# Antibody recognition of a putative archaeal zinc protease domain

Target, a putative ATP-dependent zinc protease domain-containing protein from Archaea: MKKRAKVNGKIIVGLTENVGLLSTNGNRKEVMAKIDTGATKSSIDIGLATKLKLGPVIKSKMVKSAHGNKLRPVIEAEILIAGKKMKTEFTLVDRSHMKYTVLVGVSLLKHGFLVNPSKK

Starting antibody Fv: VH: EVQLVQSGAEVKKPGSSVKVSCKASGGSIRDLVISWVRQAPGQGLEWMGGIAPDYDAVNYAQKFQGRVTITADESTSTAYMELSSLRSEDTAVYYCARLYFDLEKDVKYIASWGQGTLVTVSS VL: NFMLTQPHSVSESPGKTVTISCTRSSGNIDDHFMYWYQQRPGSAPTTVIYRDDARASGVPDRFSGSIDSSSNSASLTISGLKTEDEADYYCQSGPEDSTEKVFGGGTKLTVL

The two are predicted to dock like this:
């Protein structure tokens, strides 16, 4: 059994974490996520979301990038991260070239997490 | 296995539009992520845009923004790419391609390409 | 906002080994996946290497991919070169904050 490290009631996460995504049909997929304190919003690769049948789209959000502003779909999805299950918003984007298909941003991390860059 | 079959070659005049189709068989287009890539004669590959039909999510390369429209029709399992205001430099072979994702192996890549559609723009 | 640079052409004799390079102009290559495509004359491209170093289904083990972090480059290596390997080869990656797919300019491999 694995224990989750806590400091002042907050769960310690590293720069990466194995997370679970729960699809609307009850399937669960574990993937390695990037923990990114430099990103406000969490995101999921749109190909992964398609395969897991995540959604539906609840709104669109303008997201700034080096290639201009882009509208991205926003979904709600259930994520299991460091033993904590939460339902939160994710933008969808094609991240096929990125090493991590899930990115966890500050909006999620504010809900009871502390980041330890030395945690493996 | 999903196969992509594209519409036939077209000859177009400058200033007109072309709409290329890409029919998916062996699976529903709703379950796919489709990219459109073109190749001018003697030149390399150029990404134009893509669609994830299940999310109505469409993205265009900046170069083609405003001239390209990518859509999908789930009832016929067909994706479309329409390029407007055609110029001679739009003469190319246009490919559709789909992204493969194997959840068990965590494998993701472009696995299937359509056969290509030659569009010739000449006066 | 970056380029992938490939040599325009390479040539080598049957049975020998060839390496095709692909240099990323900005952004750390270690933060992105590199893909390699083969295109024979008159045909659609096919995937050879995905995720830096994994072979697509049906690709012989004489094809291999690698990353050199110090030069910010990727390589496609073909050993035991055969005449049917004569094709154009493209690398492909993408920018950190966009859905765009960026291809290298392509390398024509001639087997003499």
């Amino acid at each position: 059994m694995k224990k989750r490290a806590k400091v002042n009631g907050k769960i310690i996460v590293g720069l990466t974490e194995n997370v679970g995504l729960l699809s609307t049909n009850g399937n669960r997929k574990e993937v390695m996520a990037k923990i990114d304190t430099g990103a406000t919003k969490s995101s999921i690769d749109i190909g992964l979301a398609t395969k897991l049948k995540l959604g539906p789209v609840i709104k669109s959000k303008m997201v700034k990038s080096a290639h201009g502003n882009k509208l991205r779909p926003v979904i709600e999805a259930e994520i299991l991260i460091a033993g904590k299950k939460m339902k939160t918003e994710f933008t969808l984007v094609d991240r096929s070239h990125m090493k991590y298909t899930v990115l966890v941003g500050v909006s999620l991390l504010k809900h009871g997490f502390l980041v330890n860059p030395s945690k493996k | 296995e999903v196969q992509l079959v594209q519409s036939g070659a077209e000859v177009k005049k400058p200033g007109s539009s072309v709409k290329v189709s890409c029919k998916a068989s062996g699976g529903s287009i709703r379950d796919l992520v489709i990219s459109w890539v073109r190749q001018a004669p003697g030149q390399g590959l150029e990404w134009m845009g893509g669609i994830a039909p299940d999310y109505d999510a469409v993205n265009y390369a900046q170069k083609f923004q405003g001239r390209v429209t990518i859509t999908a029709d789930e009832s016929t399992s067909t994706a479309y790419m329409e390029l407007s205001s055609l110029r001679s430099e739009d003469t190319a072979v246009y490919y559709c391609a789909r992204l493969y994702f194997d959840l068990e192996k965590d494998v993701k890549y472009i696995a299937s390409w359509g056969q290509g559609t030659l569009v010739t723009v000449s006066s | 906002n970056f380029m992938l640079t490939q040599p325009h052409s390479v040539s080598e004799s049957p049975g020998k080994t060839v390496t095709i390079s692909c240099t990323r102009s900005s952004g750390n290559i270690d933060d992105h996946f590199m893909y390699w495509y083969q295109q024979r004359p008159g045909s659609a491209p096919t995937t050879v290497i995905y995720r830096d170093d994994a072979r697509a289904s049906g690709v012989p083990d004489r094809f291999s991919g690698s990353i050199d972090s110090s030069s910010n480059s990727a390589s496609l290596t073909i050993s035991g070169l055969k005449t049917e390997d004569e094709a154009d080869y493209y690398c492909q990656s993408g920018p950190e904050d966009s859905t765009e797919k960026v291809f290298g300019g392509g390398t024509k491999l001639t087997v003499l």

Antibody residues are marked HC (heavy chain) or LC (light chain), and unmarked residues belong to the target. Numbering is sequential along each chain.

The heavy chain covers the Ile46–Lys51 helix and neighbouring hydrophobic residues. The light chain follows the Asp94–Lys99 loop and reaches Ser65–His67.

All structures and binding outcomes here are computational estimates, and none has been measured. Each candidate is made from, and compared with, the best design so far, called the reference. Its mutations are carried forward only if it becomes the new reference.

## 1. HC Leu103→Ile

In CDR-H3, HC Leu103 lies against Lys51 and Leu52, and its backbone hydrogen-bonds to Lys29. The mutation likely makes the antibody a looser binder than the reference. No reliable bound structure emerges, so it is only an inference that branching nearer the backbone fits this surface poorly.

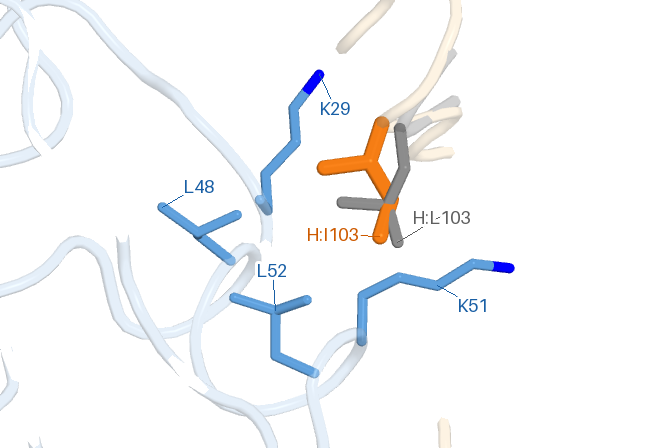
HC Leu103→Ile beside Lys29, Lys51 and Leu52, with the old side chain gray, the new one orange and target residues blue. Each close-up shows one of several predicted models, with close polar atoms joined by dashes; the text follows the consensus of the predictions, so the two can differ.

## 2. HC Tyr55→Val/HC Leu103→His

HC Tyr55, in CDR-H2, nestles among Ile46, Ala49, Thr50, Leu54, Val57 and Leu92, while HC Leu103 meets Lys29, Lys51 and Leu52. The pair yields an antibody predicted to grip far less firmly than the reference. Its placement on the target is uncertain. Valine is probably too small to replace the ring, but the histidine may share responsibility.

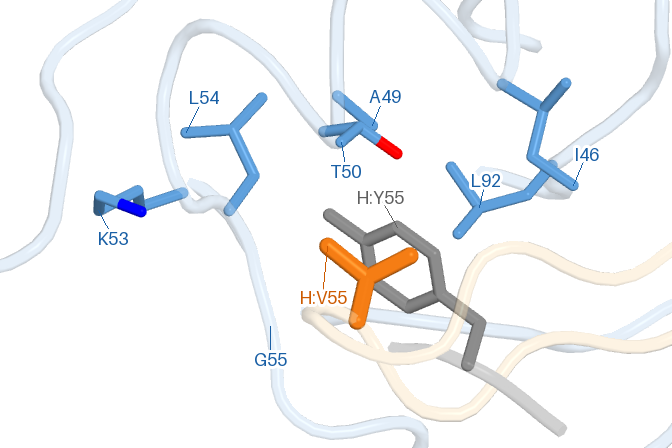
HC Tyr55→Val among Ile46, Ala49, Thr50, Leu54 and Leu92.

## 3. LC Asp97→Ala

LC Asp97, in CDR-L3, touches Ser65 and Ala66 and hydrogen-bonds to the Ala66 backbone. The variant's modelled grip loosens. The complex is too uncertain to assign contacts, though losing the carboxylate's polar interactions is a plausible cause.

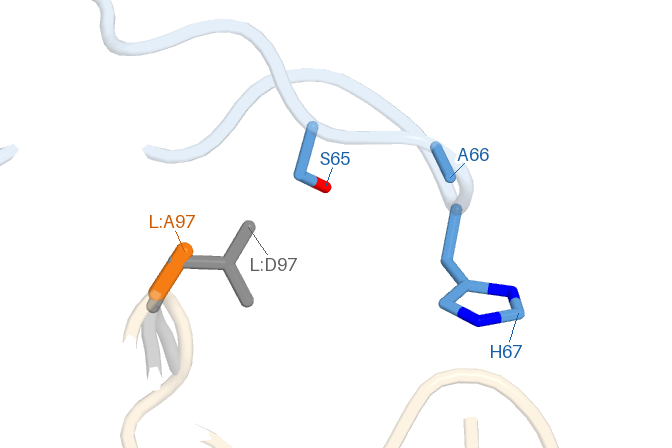
LC Asp97→Ala near Ser65, Ala66 and His67.

## 4. LC His32→Phe

In CDR-L1, LC His32 rests against Met98. Introducing phenylalanine is expected to raise binding, and this candidate becomes the reference. The new residue contacts both His97 and Met98, and its backbone hydrogen-bonds to Lys99. A nonpolar ring probably suits methionine's hydrophobic side chain better than the polar imidazole does.

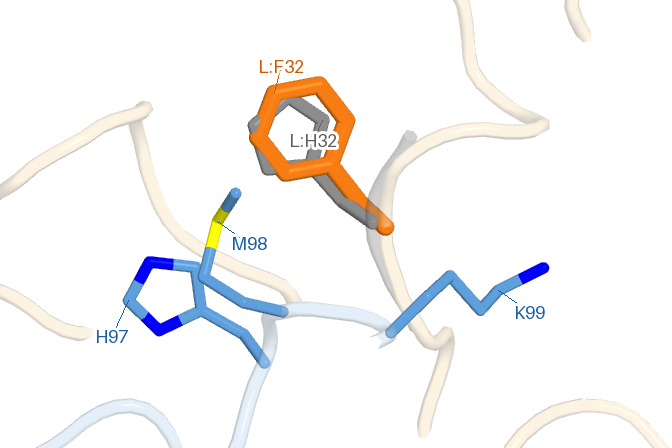
LC His32→Phe beside His97, Met98 and Lys99.

## 5. HC Phe101→Tyr

HC Phe101, in CDR-H3, covers Gly47 and Leu48 of the helix. With tyrosine in place, the antibody matches the reference in predicted binding. The same contacts persist, suggesting that the ring does the work and the hydroxyl adds little.

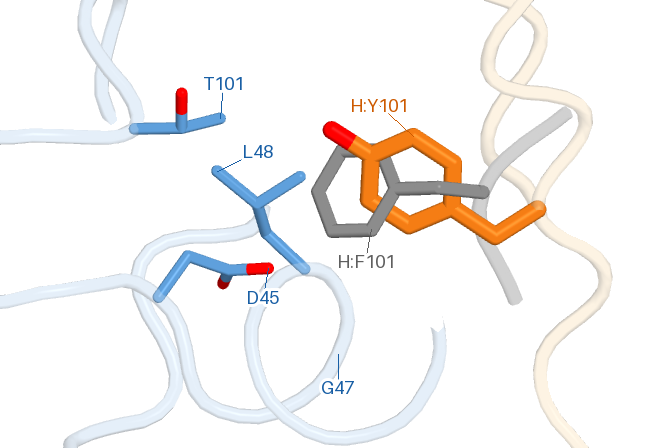
HC Phe101→Tyr beside Gly47 and Leu48.

## 6. LC Phe33→Trp

LC Phe33, in CDR-L1, lies along His97, Met98 and Lys99, pairing backbone to backbone with His97. Tryptophan likely makes binding neither tighter nor looser. It retains the His97 and Lys99 contacts and hydrogen-bonds to the Met98 backbone, but LC Phe32 loses its bond to Lys99. Gain and loss may cancel.

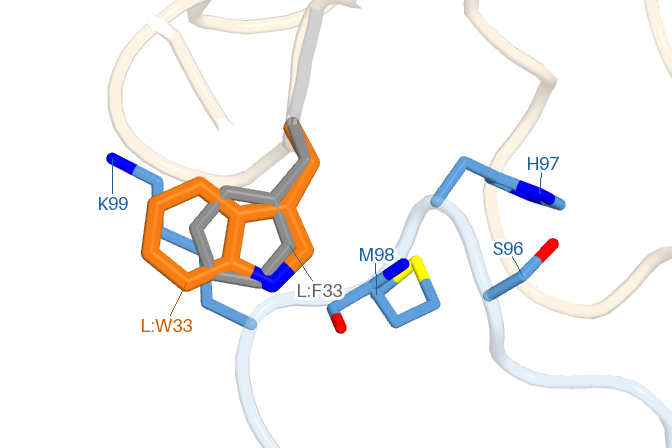
LC Phe33→Trp along His97, Met98 and Lys99.

## 7. LC Thr99→Glu

In CDR-L3, LC Thr99 sits against Asp94. The mutation yields an antibody computed to grip far more firmly, and it becomes the reference. Glutamate forms salt bridges with Lys70 and Arg72 while touching Val93 and Asp94. Elsewhere, HC Tyr55 gains contact with Ile75, and LC Phe32 loses His97. The likely explanation is charge complementarity with a basic strand, which neutral threonine cannot supply.

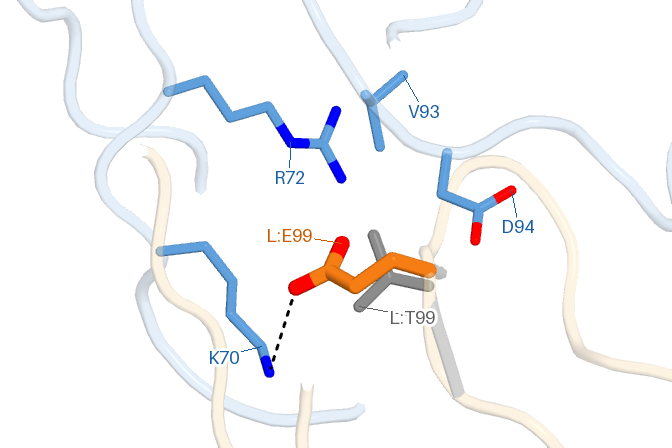
LC Thr99→Glu with Lys70, Arg72, Val93 and Asp94.

## 8. HC Asp31→Asn

HC Asp31, in CDR-H1, forms a salt bridge with Lys53. The variant's predicted grip neither tightens nor loosens. Asparagine gives up the bridge and only grazes Thr50, while HC Lys108 gains a bridge to Asp94. Either the Lys53 pairing matters little or the new one compensates.

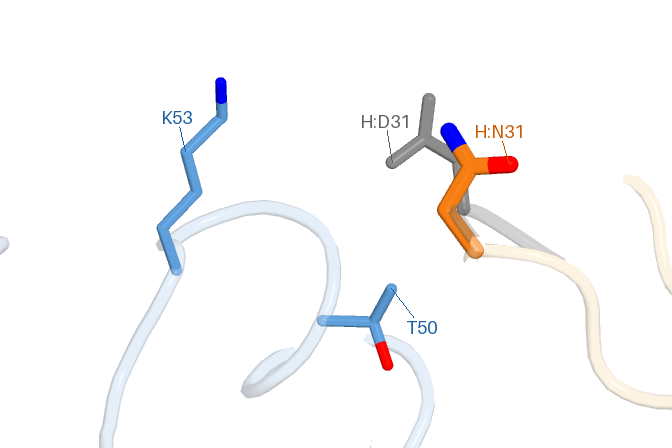
HC Asp31→Asn near Thr50 and Lys53.

## 9. HC Asp31→Glu

Here the same partner of Lys53 is lengthened by one carbon. Introducing glutamate is expected to leave binding unchanged. The Lys53 bridge survives, and HC Lys108 again pairs with Asp94. Since having both brings no evident benefit, neither seems decisive.

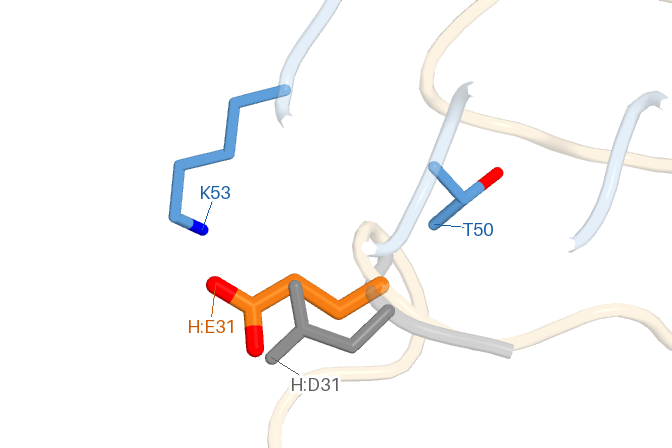
HC Asp31→Glu near Thr50 and Lys53.

## 10. LC Pro95→Gln

LC Pro95, in CDR-L3, leans on His67, and its backbone hydrogen-bonds to His97. With glutamine in place, the antibody is predicted to underperform the reference. Glutamine keeps both contacts and adds a hydrogen bond to His67, so its own contacts do not explain the result. Its neighbours gain and lose contacts, with LC Asp97 giving up a backbone bond to Arg72, which suggests that proline helps shape the loop.

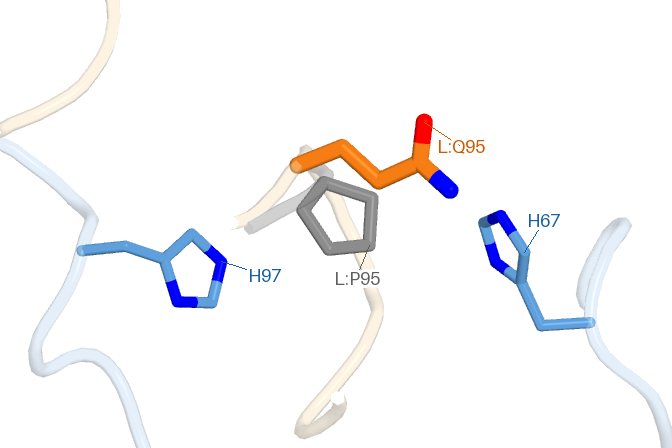
LC Pro95→Gln with His67 and His97.

## 11. HC Phe101→Tyr

This mutation recurs in a reference carrying LC Glu99, where HC Phe101 touches Gly47, Leu48 and Lys51. It likely makes the antibody neither a tighter nor a looser binder. Tyrosine trades the Gly47 contact for a hydrogen bond from its backbone to Lys51. The helix appears to accept either ring.

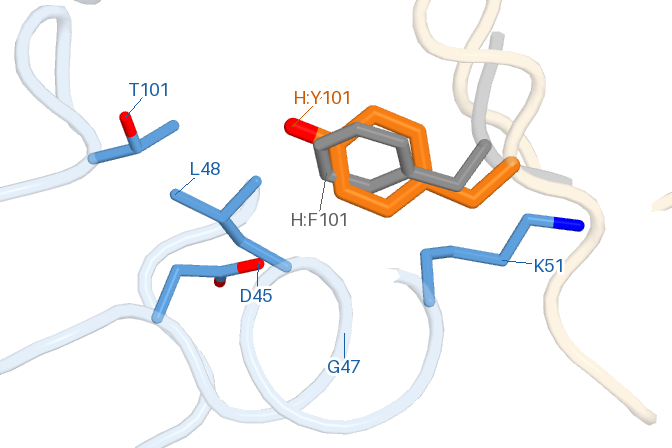
HC Phe101→Tyr beside Gly47, Leu48 and Lys51.

## 12. LC Asp97→Gly/LC Lys101→Pro

In the reference's CDR-L3, LC Asp97 now forms a salt bridge with Arg95 and a backbone hydrogen bond to Arg72. LC Lys101 pairs with Asp94 and hydrogen-bonds to Ser96. The mutations yield an antibody modelled to grip far less firmly. Glycine merely brushes Ser65, proline finds no lasting partner, and LC Glu96 loses a bridge to Lys34. Lost charge pairs and altered backbone flexibility may both contribute, and the two mutations' effects cannot be separated.

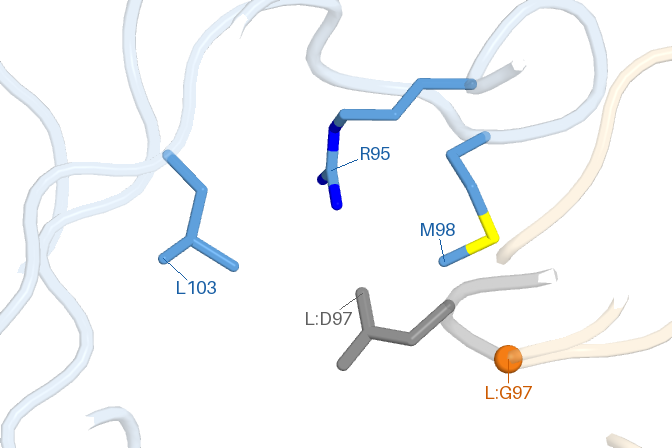
LC Asp97→Gly with Arg95, Met98 and Leu103.

## 13. HC Tyr55→Phe

HC Tyr55 occupies the hydrophobic patch beside the helix and hydrogen-bonds to the backbones of Ala49 and Leu54. The variant's computed grip neither tightens nor loosens. Phenylalanine loses those bonds but preserves all the packing, so the ring probably matters more than its hydroxyl.

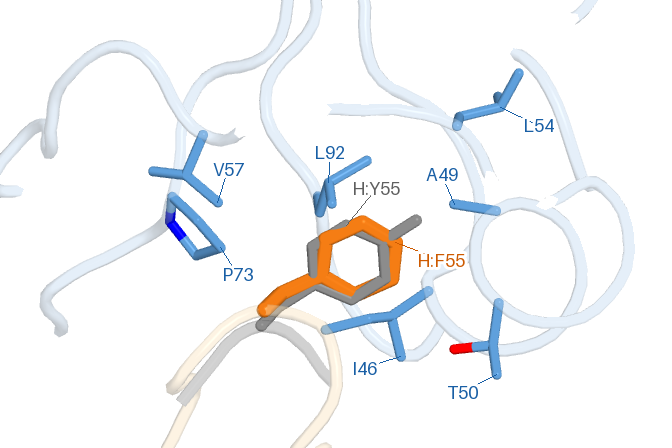
HC Tyr55→Phe among Ile46, Ala49, Leu54, Val57 and Leu92.

## 14. HC Asp106→Thr

HC Asp106, in CDR-H3, has no persistent contact with the target. Introducing threonine is predicted to leave binding as it was. Threonine and the backbone of HC Glu104 both gain hydrogen bonds to Lys29. These may do little more than replace bonds to water.

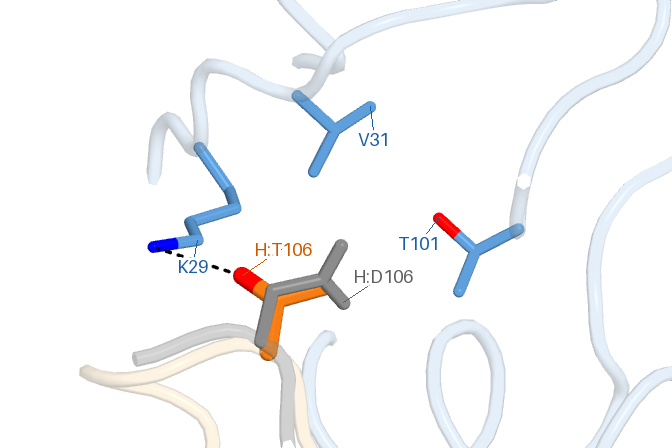
HC Asp106→Thr near Lys29, Val31 and Thr101.

## 15. HC Phe101→Glu/HC Leu103→Gln

Together these CDR-H3 residues cover Lys29, Gly47, Leu48, Lys51 and Leu52. With both mutations in place, the antibody is expected to underperform the reference by a wide margin. Glutamate loses the ring's packing and sits near the like-charged Asp45. Glutamine retains Lys51 and the backbone bond to Lys29 but loses Leu52. Repulsion and reduced hydrophobic cover probably combine, in unknown proportions.

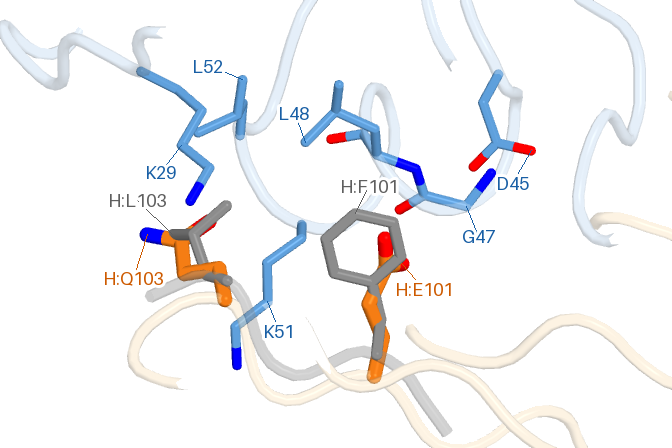
HC Phe101→Glu/HC Leu103→Gln with Lys29, Asp45, Leu48, Lys51 and Leu52.

## 16. HC Lys108→Ser/LC Phe33→Arg

HC Lys108, in CDR-H3, touches Ser96, and LC Phe33 lies along His97–Lys99. The pair likely makes the antibody a tighter binder, and this candidate becomes the reference. Serine hydrogen-bonds to Asp45, while arginine keeps the His97 pairing and adds a bond to the Lys99 backbone. HC Val33, HC Tyr100 and HC Phe101 gain contacts with Thr50, Lys51 and Thr101 respectively, although LC Asp52 loses its salt bridge to Lys99. The heavy chain may settle closer to the helix, but neither mutation can be credited alone.

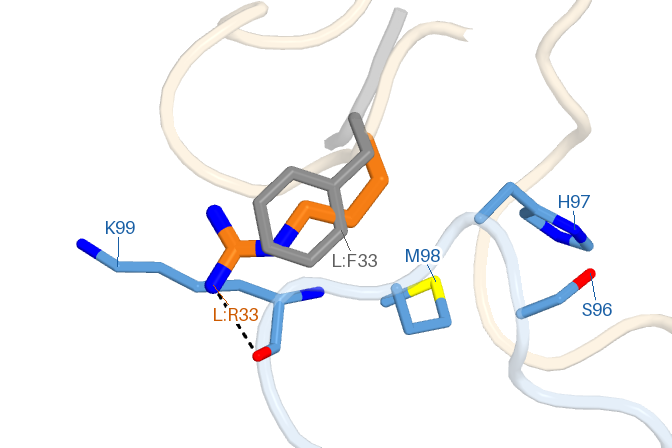
LC Phe33→Arg along Ser96, His97, Met98 and Lys99.

## 17. LC Asp30→Phe/LC Glu99→Asp

LC Asp30, in CDR-L1, scarcely reaches Lys99, while LC Glu99 pairs with Arg72 and touches Val93. The mutations yield an antibody predicted to grip about as firmly as the reference. Phenylalanine remains peripheral, and aspartate keeps Val93 while switching its salt bridge to Lys70. Either acid seems to suit this strand, although offsetting effects of the two mutations cannot be excluded.

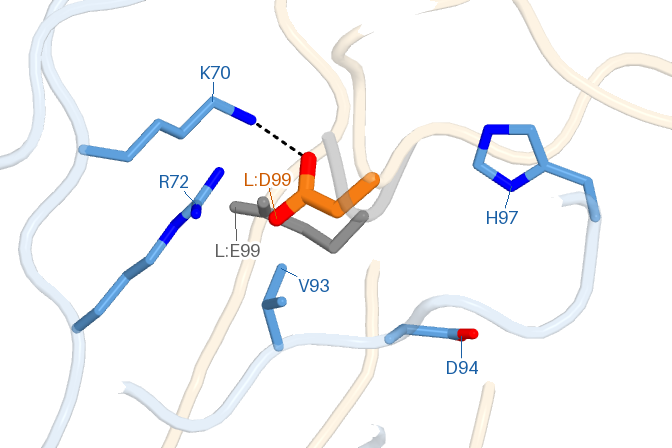
LC Glu99→Asp with Lys70, Arg72 and Val93.

## The final design

Candidate 16 is the best of the series, with predicted binding far above that of the start. It carries HC Lys108→Ser/LC His32→Phe/LC Phe33→Arg/LC Thr99→Glu.

Final sequence: VH: EVQLVQSGAEVKKPGSSVKVSCKASGGSIRDLVISWVRQAPGQGLEWMGGIAPDYDAVNYAQKFQGRVTITADESTSTAYMELSSLRSEDTAVYYCARLYFDLEKDVSYIASWGQGTLVTVSS VL: NFMLTQPHSVSESPGKTVTISCTRSSGNIDDFRMYWYQQRPGSAPTTVIYRDDARASGVPDRFSGSIDSSSNSASLTISGLKTEDEADYYCQSGPEDSEEKVFGGGTKLTVL

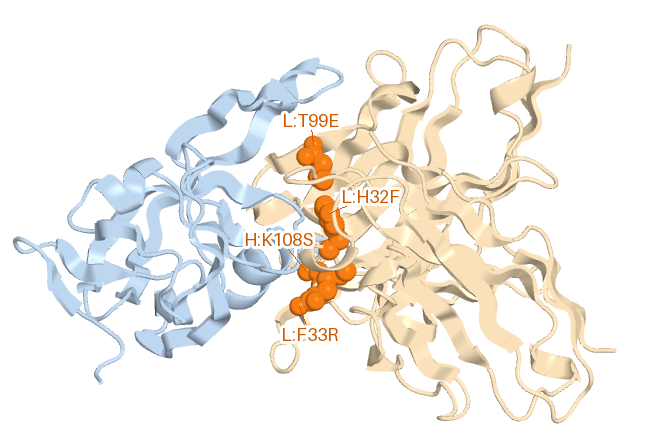
The whole final complex, with the target pale blue, the antibody pale orange and side chains that differ from the start as orange spheres.

## What the target wants from a binder

Around the helix, the predictions favor hydrophobic cover: an aromatic ring at HC 55, another at HC 101, and leucine at HC 103. Phenylalanine or tyrosine serves at either aromatic position.

In CDR-L3, they favor complementary charges. An acid at LC 99, facing Lys70 and Arg72, brings the largest predicted gain. LC Asp97 and LC Lys101 pair with Arg95 and Asp94, and proline is preferred to glutamine at LC 95.

Against Met98, phenylalanine is favored over histidine at LC 32. LC Arg33 and HC Ser108 are favored as a pair, with hydrogen bonds to the Lys99 backbone and Asp45 respectively. HC 31 and HC 106 tolerate the polar replacements tried.

The predictions argue against isoleucine at HC 103 and against removing the acid at LC 97. On evidence from paired mutations only, they also discourage shrinking HC 55, making HC 103 polar, placing an acid at HC 101 near Asp45, and putting proline at LC 101. An extra hydrogen bond alone is no dependable sign of tighter predicted binding.